User: My target is a STAS/SEC14 domain-containing protein from an unclassified Bacteroidota: MITFTGNKNNGILYGLSEGKITIQDMMGAIDYCLDNEELPRNLLILEDARLARPEFSPEDLSRIAEKQKKLFPLYHSIRHAVIHNTPENTALAMVFEQKYISPAYKLKVFSTEEGALIWLKKR

My starting design is a 68-residue minibinder: NEMSDEEREEFLKGIREKVDYLMDELENNPELDEIEREQNKERLRILVEIHKKYGGEDLEEEVKPFLQ

Structure prediction before any mutation:
């Protein structure tokens, strides 16, 4: 399940990914950003995925990447920090980082919330 | 097995590409601060471990100079 919490006081969209995470969950999270015109067009996302158990394959990553490209014309910039704490999930996410190189969308994987927040606020 | 042979080879290729990127960053990017350098070293360690776990070659000796 992937849930979003609104910005509190720092302009960051908080996401929580926990339990079984399917490709439909990933597509739904992208739809949230596609359909929500109230989100800032310079978007900062902190996704806590430390309790997530992904149930999608590396092949599914390409389908996720194709859907995420639909965000590019809607946003000036997106910085997406993801927190993972298992070696396997971290490696999978780091391979996914390479599939999203674009001027509009940056994705980076971290092992701690502190490191992710520093990166999101940088520059 | 959760992956086909083709998916595993694509994953290993992706890991290899990320390892190369991180080694280049550590060697050639003067803008990395110490926090970023340590993060990239940890990323290299993880990628070497997972590459071997999924049947790839052992990259430990290749990345070792960058972990100092």
């Amino acid at each position: 399940m992937i849930t979003f919490t609104g910005n509190k006081n720092n302009g960051i969209l908080y996401g929580l990914s926990e339990g079984k995470i399917t490709i439909q969950d990933m597509m739904g999270a992208i739809d949230y950003c596609l359909d929500n015109e109230e989100l800032p067009r310079n978007l900062l996302i902190l996704e806590d995925a430390r309790l997530a158990r992904p149930e999608f394959s590396p092949e599914d990553l390409s389908r996720i990447a194709e859907k995420q490209k639909k965000l590019f014309p809607l946003y000036h910039s997106i910085r997406h920090a993801v927190i993972h704490n298992t070696p396997e999930n971290t490696a999978l996410a780091m391979v996914f980082e390479q599939k999203y190189i674009s001027p509009a969308y940056k994705l980076k994987v971290f092992s701690t919330e502190e490191g992710a927040l520093i990166w999101l606020k940088k520059r | 097995n959760e992956m086909s042979d083709e998916e595993r080879e694509e994953f290993l290729k992706g890991i290899r590409e990320k390892v190369d990127y991180l080694m280049d960053e550590l060697e050639n990017n003067p803008e990395l601060d110490e926090i970023e350098r340590e993060q990239n070293k940890e990323r290299l360690r993880i990628l070497v471990e997972i590459h071997k776990k999924y049947g790839g070659e052992d990259l430990e000796e290749e990345v070792k100079p960058f972990l100092q």

How does it sit?

Advisor: Two binder helices lie against the target's helical stretch from Pro87 to Lys99. The binder's Phe11, Ile46, Leu47 and Ile50 cover a largely nonpolar patch there, flanked by salt bridges to the target's Glu88, Glu97 and Lys122. All structures and binding effects here are computed and would need experimental confirmation.

User: In the binder, Glu49 grazes the target's Pro87, while Ile50 rests on Pro87, Glu88 and Ala91. Does Glu49→Tyr + Ile50→Val improve affinity?

Advisor: Yes, predicted affinity improves, and this becomes the working design. Tyr49 packs against Pro87, while Val50 keeps Pro87 and Ala91. An aromatic ring plausibly suits proline's nonpolar surface, though either mutation could be responsible.

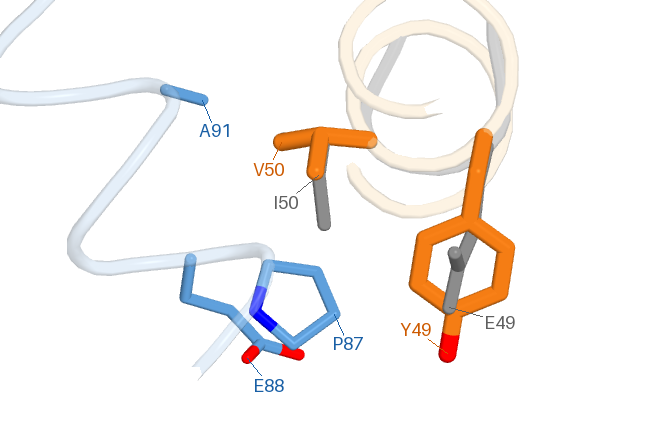
Glu49→Tyr + Ile50→Val beside Pro87, Glu88 and Ala91, with old side chains gray, new ones orange and target residues blue. Throughout, dashed lines are the polar contacts of just the one model drawn; only those that persist from model to model count as bonds in the text.

User: Phe11 contacts the target's Pro58, Ala91, Leu92 and Val95; Gly14 skims Val95. Is Phe11→Ile + Gly14→Phe a gain-of-binding variant?

Advisor: No, it loses much of its predicted binding. Phe14 reaches Val95, but Ile11 retains only Leu92. A ring at 14 apparently cannot replace one spanning the patch from 11.

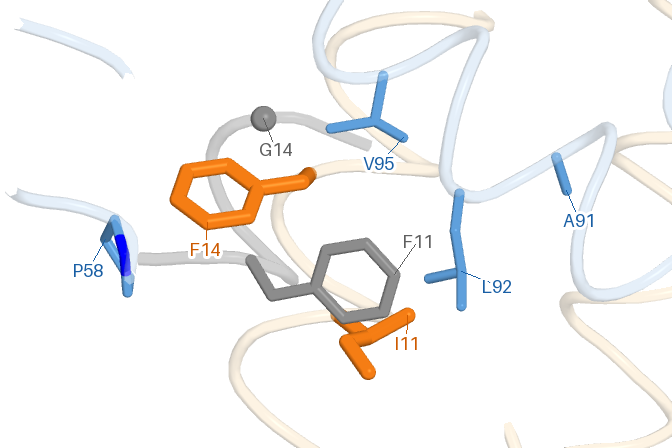
Phe11→Ile + Gly14→Phe with the target's Pro58, Ala91, Leu92 and Val95.

User: Glu7 sits near the target's Glu59, and Asp33 pairs with its Lys122. Would ordering Glu7→Asn + Asp33→Trp give me a better binder?

Advisor: Yes, a better binder by prediction, so both join the working design. Asn7 lightly touches Ser57, Pro58 and Glu59, while Trp33 lies against Ile118 and Lys122. Relieved charge repulsion, added packing or both may explain it.

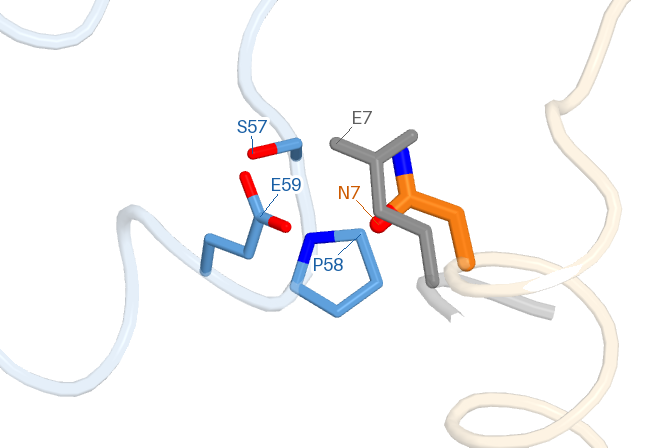
Glu7→Asn near the target's Ser57, Pro58 and Glu59.

User: Lys18 lies across the target's Met94 and Gln98 and forms a salt bridge with Glu97. What's the likely effect of Lys18→Phe?

Advisor: Likely a large loss in binding. Phe18 still touches Met94 and Gln98 but cannot pair with Glu97, and packing by the binder's Gln39 and Ile46 suffers. Its Arg43 picks up Glu97, evidently without compensating.

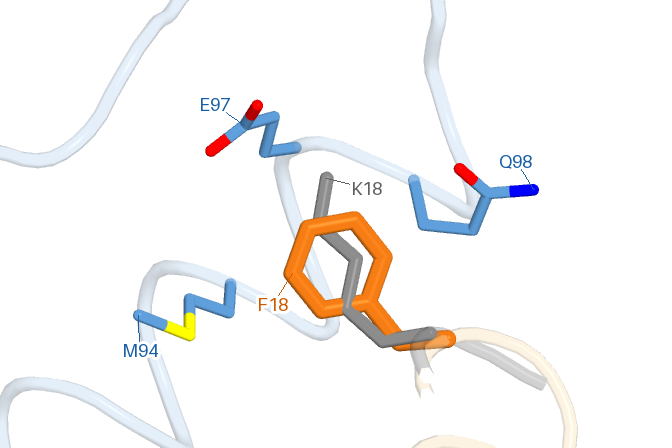
Lys18→Phe with the target's Met94, Glu97 and Gln98.

User: Ile46 touches the target's Pro87, Thr90 and Met94. Does Ile46→Val improve affinity?

Advisor: No, predicted affinity is steady, so Ile46 stays. Valine reaches the same residues, suggesting the extra carbon matters little.

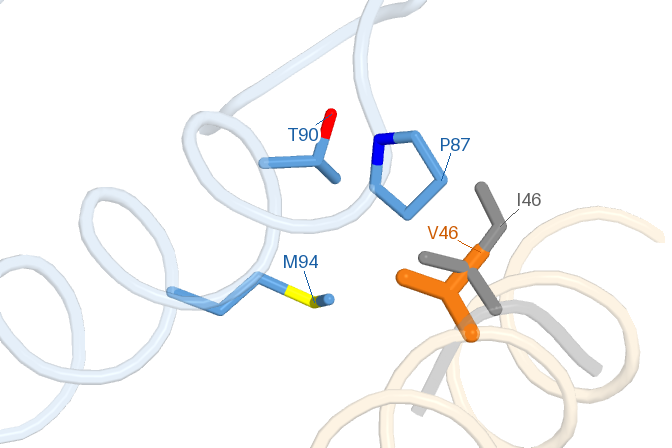
Ile46→Val against the target's Pro87, Thr90 and Met94.

User: Tyr49 and Val50 both contact the target's Pro87, and Val50 also meets Ala91. Does Tyr49→Val + Val50→Tyr count as gaining binding?

Advisor: No, predicted binding falls sharply, and no reliable pose emerges. Tyrosine may be too bulky at 50, but the swap also removes the ring at 49.

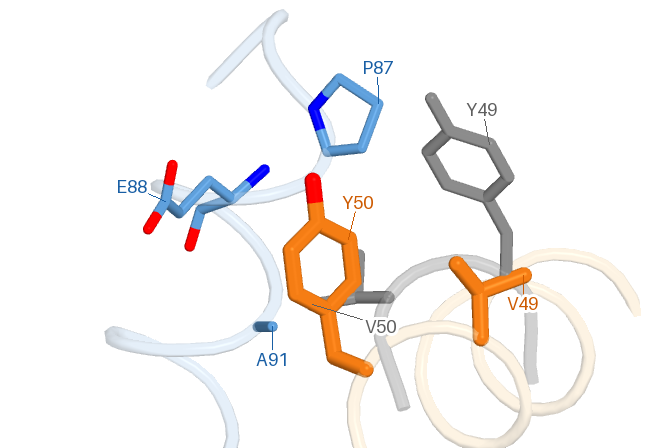
Tyr49→Val + Val50→Tyr near the target's Pro87, Glu88 and Ala91.

User: Gly14 just brushes the target's Val95, and Glu36 pairs with its Lys122. Would Gly14→Met + Glu36→Asp be a better binder to order?

Advisor: No, the prediction is an equivalent binder, and neither mutation is kept. Met14 packs against Pro58 and Val95, and Asp36 preserves the salt bridge. Extra contact need not bring a gain.

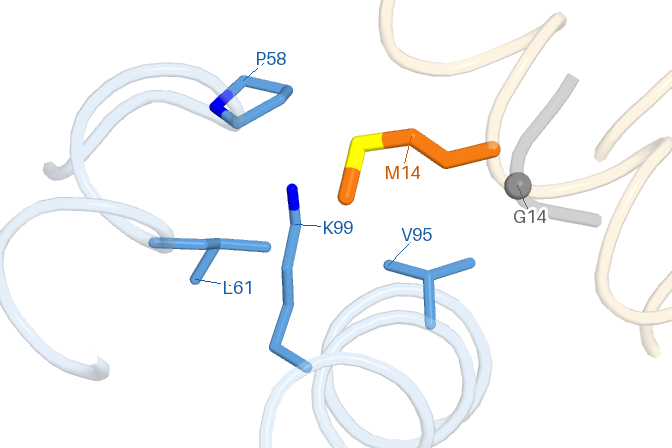
Gly14→Met among the target's Pro58, Leu61, Val95 and Lys99.

User: Lys18 and Glu36 pair with the target's Glu97 and Lys122, respectively. What should I expect from Lys18→Arg + Glu36→Met?

Advisor: Likely a large loss in binding. Arg18 keeps the Glu97 bridge, while Met36 trades its bridge for packing on the target's Trp119. That lost charge pair is a plausible cause, though arginine's bulk could contribute.

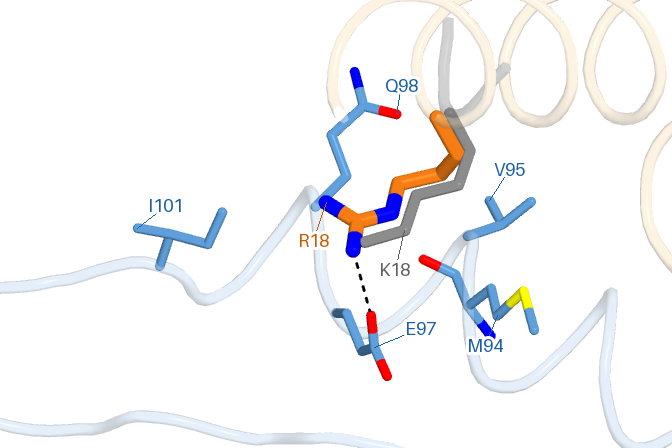
Lys18→Arg with the target's Met94, Val95, Glu97, Gln98 and Ile101.

User: Glu6 has no lasting contact with the target. Does Glu6→Asn raise affinity?

Advisor: No, computed affinity holds steady, so Glu6 stays. Asn6 finds no stable partner either, which probably explains it.

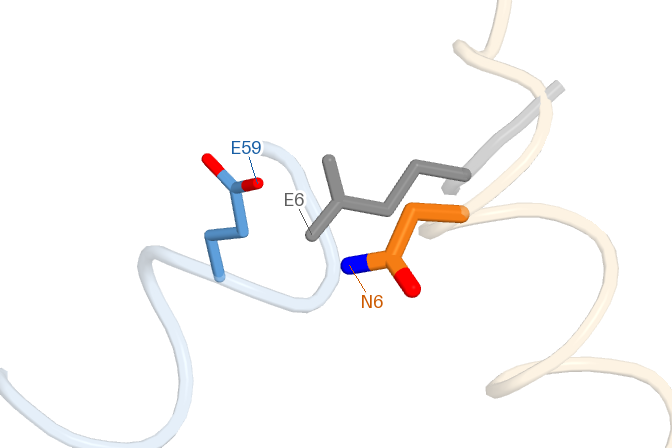
Glu6→Asn shown with the target's Glu59.

User: Leu47 rests on the target's Ala91 and Met94. Should Leu47→Met be considered a gain-of-binding variant?

Advisor: No, it loses binding in the prediction. Met47 touches both residues, but the binder's Ile46 loses Met94. Branched leucine may fit more snugly than flexible methionine.

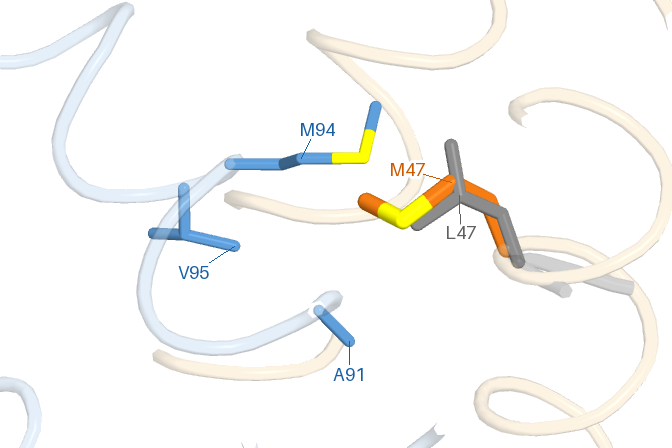
Leu47→Met against the target's Ala91, Met94 and Val95.

User: Glu10 forms a salt bridge with the target's Lys99. Would ordering Glu10→Asp get me a better binder?

Advisor: Yes, a better binder is predicted, and Asp10 enters the working design. The bridge persists, while the binder's Ile46 slips off Met94. A shorter side chain might sacrifice less flexibility on pairing, but the contacts don't explain the gain.

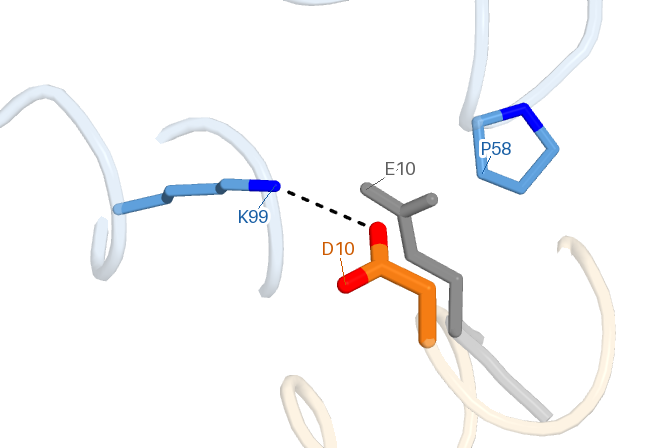
Glu10→Asp near the target's Pro58 and Lys99.

User: Tyr21 leans on the target's Gln98, and Glu36 still pairs with Lys122. What's the likely effect of Tyr21→Arg + Glu36→Lys?

Advisor: Likely a steep loss in binding. Arg21 only grazes Gln98 and Ile101, and Lys36 has no stable partner. Losing the ring's packing and reversing the charge near Lys122 could both hurt.

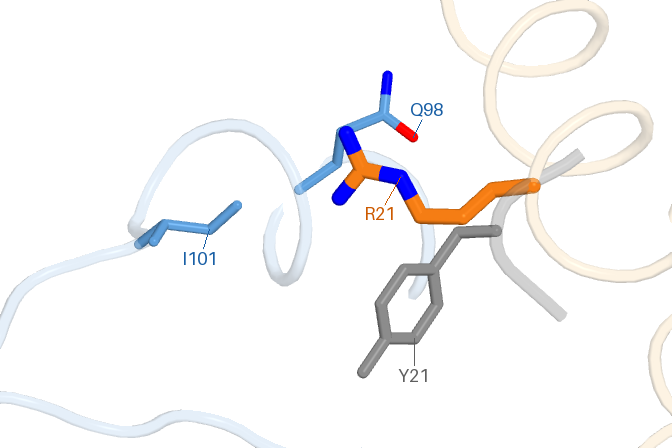
Tyr21→Arg beside the target's Gln98 and Ile101.

User: Besides contacting the target's Met94 and Glu97, Lys18 now hydrogen-bonds to Gln98. With Glu36 paired to Lys122, does Lys18→Met + Glu36→Arg improve affinity?

Advisor: No, predicted affinity drops heavily. Met18 keeps only packing against Gln98, and Arg36 sits near the target's positive Lys108. Both salt bridges vanish, so either mutation may be to blame.

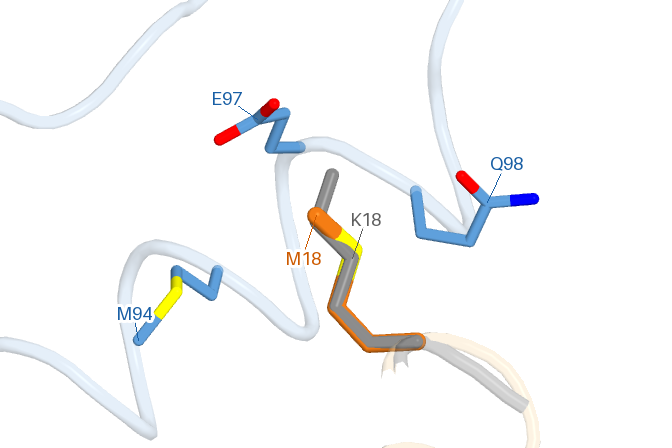
Lys18→Met with the target's Met94, Glu97 and Gln98.

User: Gln39 lies against Phe110 on a target strand. Is Gln39→Ile a gain-of-binding variant?

Advisor: No, it is predicted to lose a great deal of binding. Ile39 still touches Phe110, but the binder's distant Met3 and Phe11 lose Pro58, and Asp10 loses Lys99. Isoleucine's branching near the backbone may shift how the binder sits.

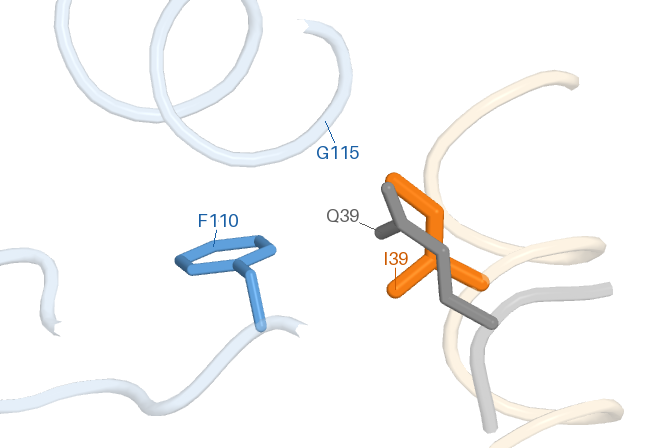
Gln39→Ile near the target's Phe110 and Gly115.

User: Tyr21 contacts the target's Gln98, while Lys53 both packs and pairs with Glu88. Would ordering Tyr21→Phe + Lys53→Arg give me a better binder?

Advisor: No, a worse binder is expected. Phe21 hardly reaches Gln98, and Arg53 keeps the salt bridge without the packing. Either loosened contact could account for it.

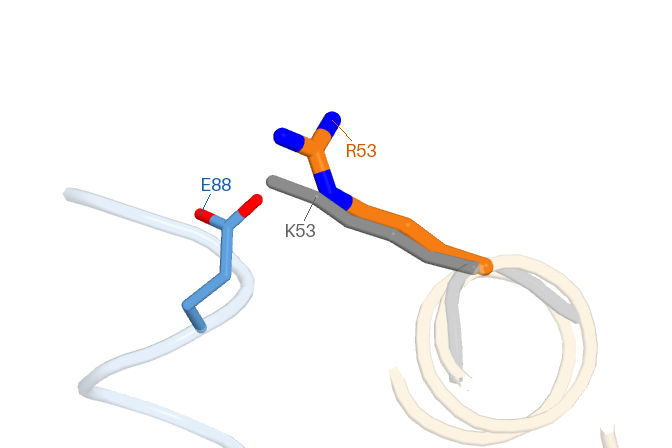
Lys53→Arg beside the target's Glu88.

User: Glu17 only skims the target's Gln98. What would Glu17→Asp do?

Advisor: Likely no real change in binding, so Glu17 stays. Asp17 makes the same glancing contact, suggesting a peripheral position.

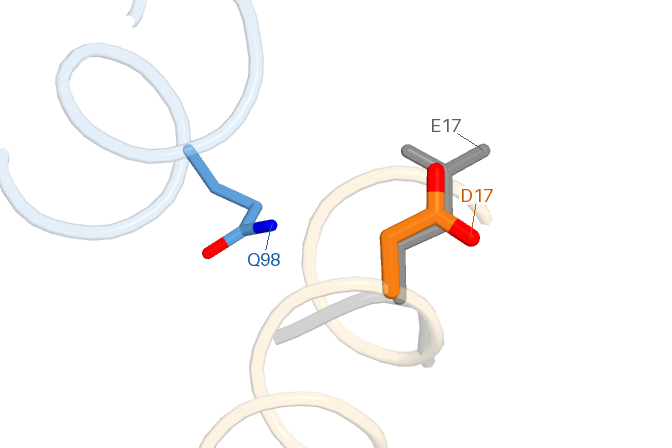
Glu17→Asp near the target's Gln98.

User: Asn7 now hydrogen-bonds to the target's Glu59, and Ile15 grazes its Val95. Does Asn7→Gln + Ile15→Gln improve affinity?

Advisor: No, predicted affinity drops sharply, with no dependable pose to inspect. Glutamine might disrupt the hydrogen bond at 7, or be too polar at 15, where isoleucine may support the binder's fold.

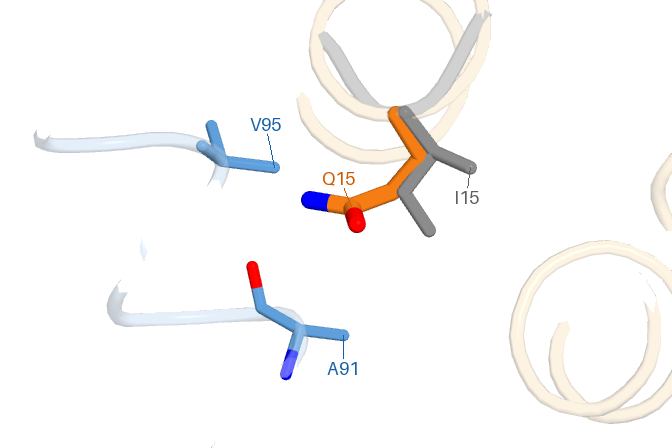
Ile15→Gln, overlaid on the earlier design's pose, near the target's Ala91 and Val95.

User: Which design comes out best, and what does this target want?

Advisor: The best carries Glu7→Asn + Glu10→Asp + Asp33→Trp + Glu49→Tyr + Ile50→Val. Its predicted binding is far better than the start's, with a confidently modelled interface: NEMSDENREDFLKGIREKVDYLMDELENNPELWEIEREQNKERLRILVYVHKKYGGEDLEEEVKPFLQ

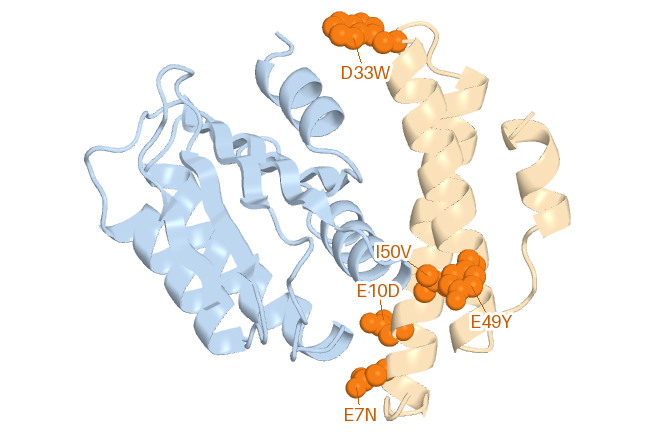
The final complex, with the target pale blue, the binder pale orange and side chains that differ from the start as orange spheres.

The predictions favor a nonpolar center on the target's Pro87, Ala91, Leu92, Met94 and Val95, covered by the binder's Phe11, Leu47, Tyr49, Val50 and isoleucine or valine at 46.

Around it, they favor complementary charges: the binder's Asp10 for the target's Lys99, Lys18 for Glu97, an acid at 36 for Lys122, and Lys53 for Glu88. The best design also sets Asn7 by Glu59, Tyr21 on Gln98, Trp33 on Lys122, Gln39 on Phe110 and Arg43 against Val109's backbone.

The single mutations to avoid are Lys18→Phe, Gln39→Ile and Leu47→Met. Judging only from paired mutations, the predictions also discourage removing the acid at 36 or the ring at 11, a bulky residue at 50 and a polar one at 15.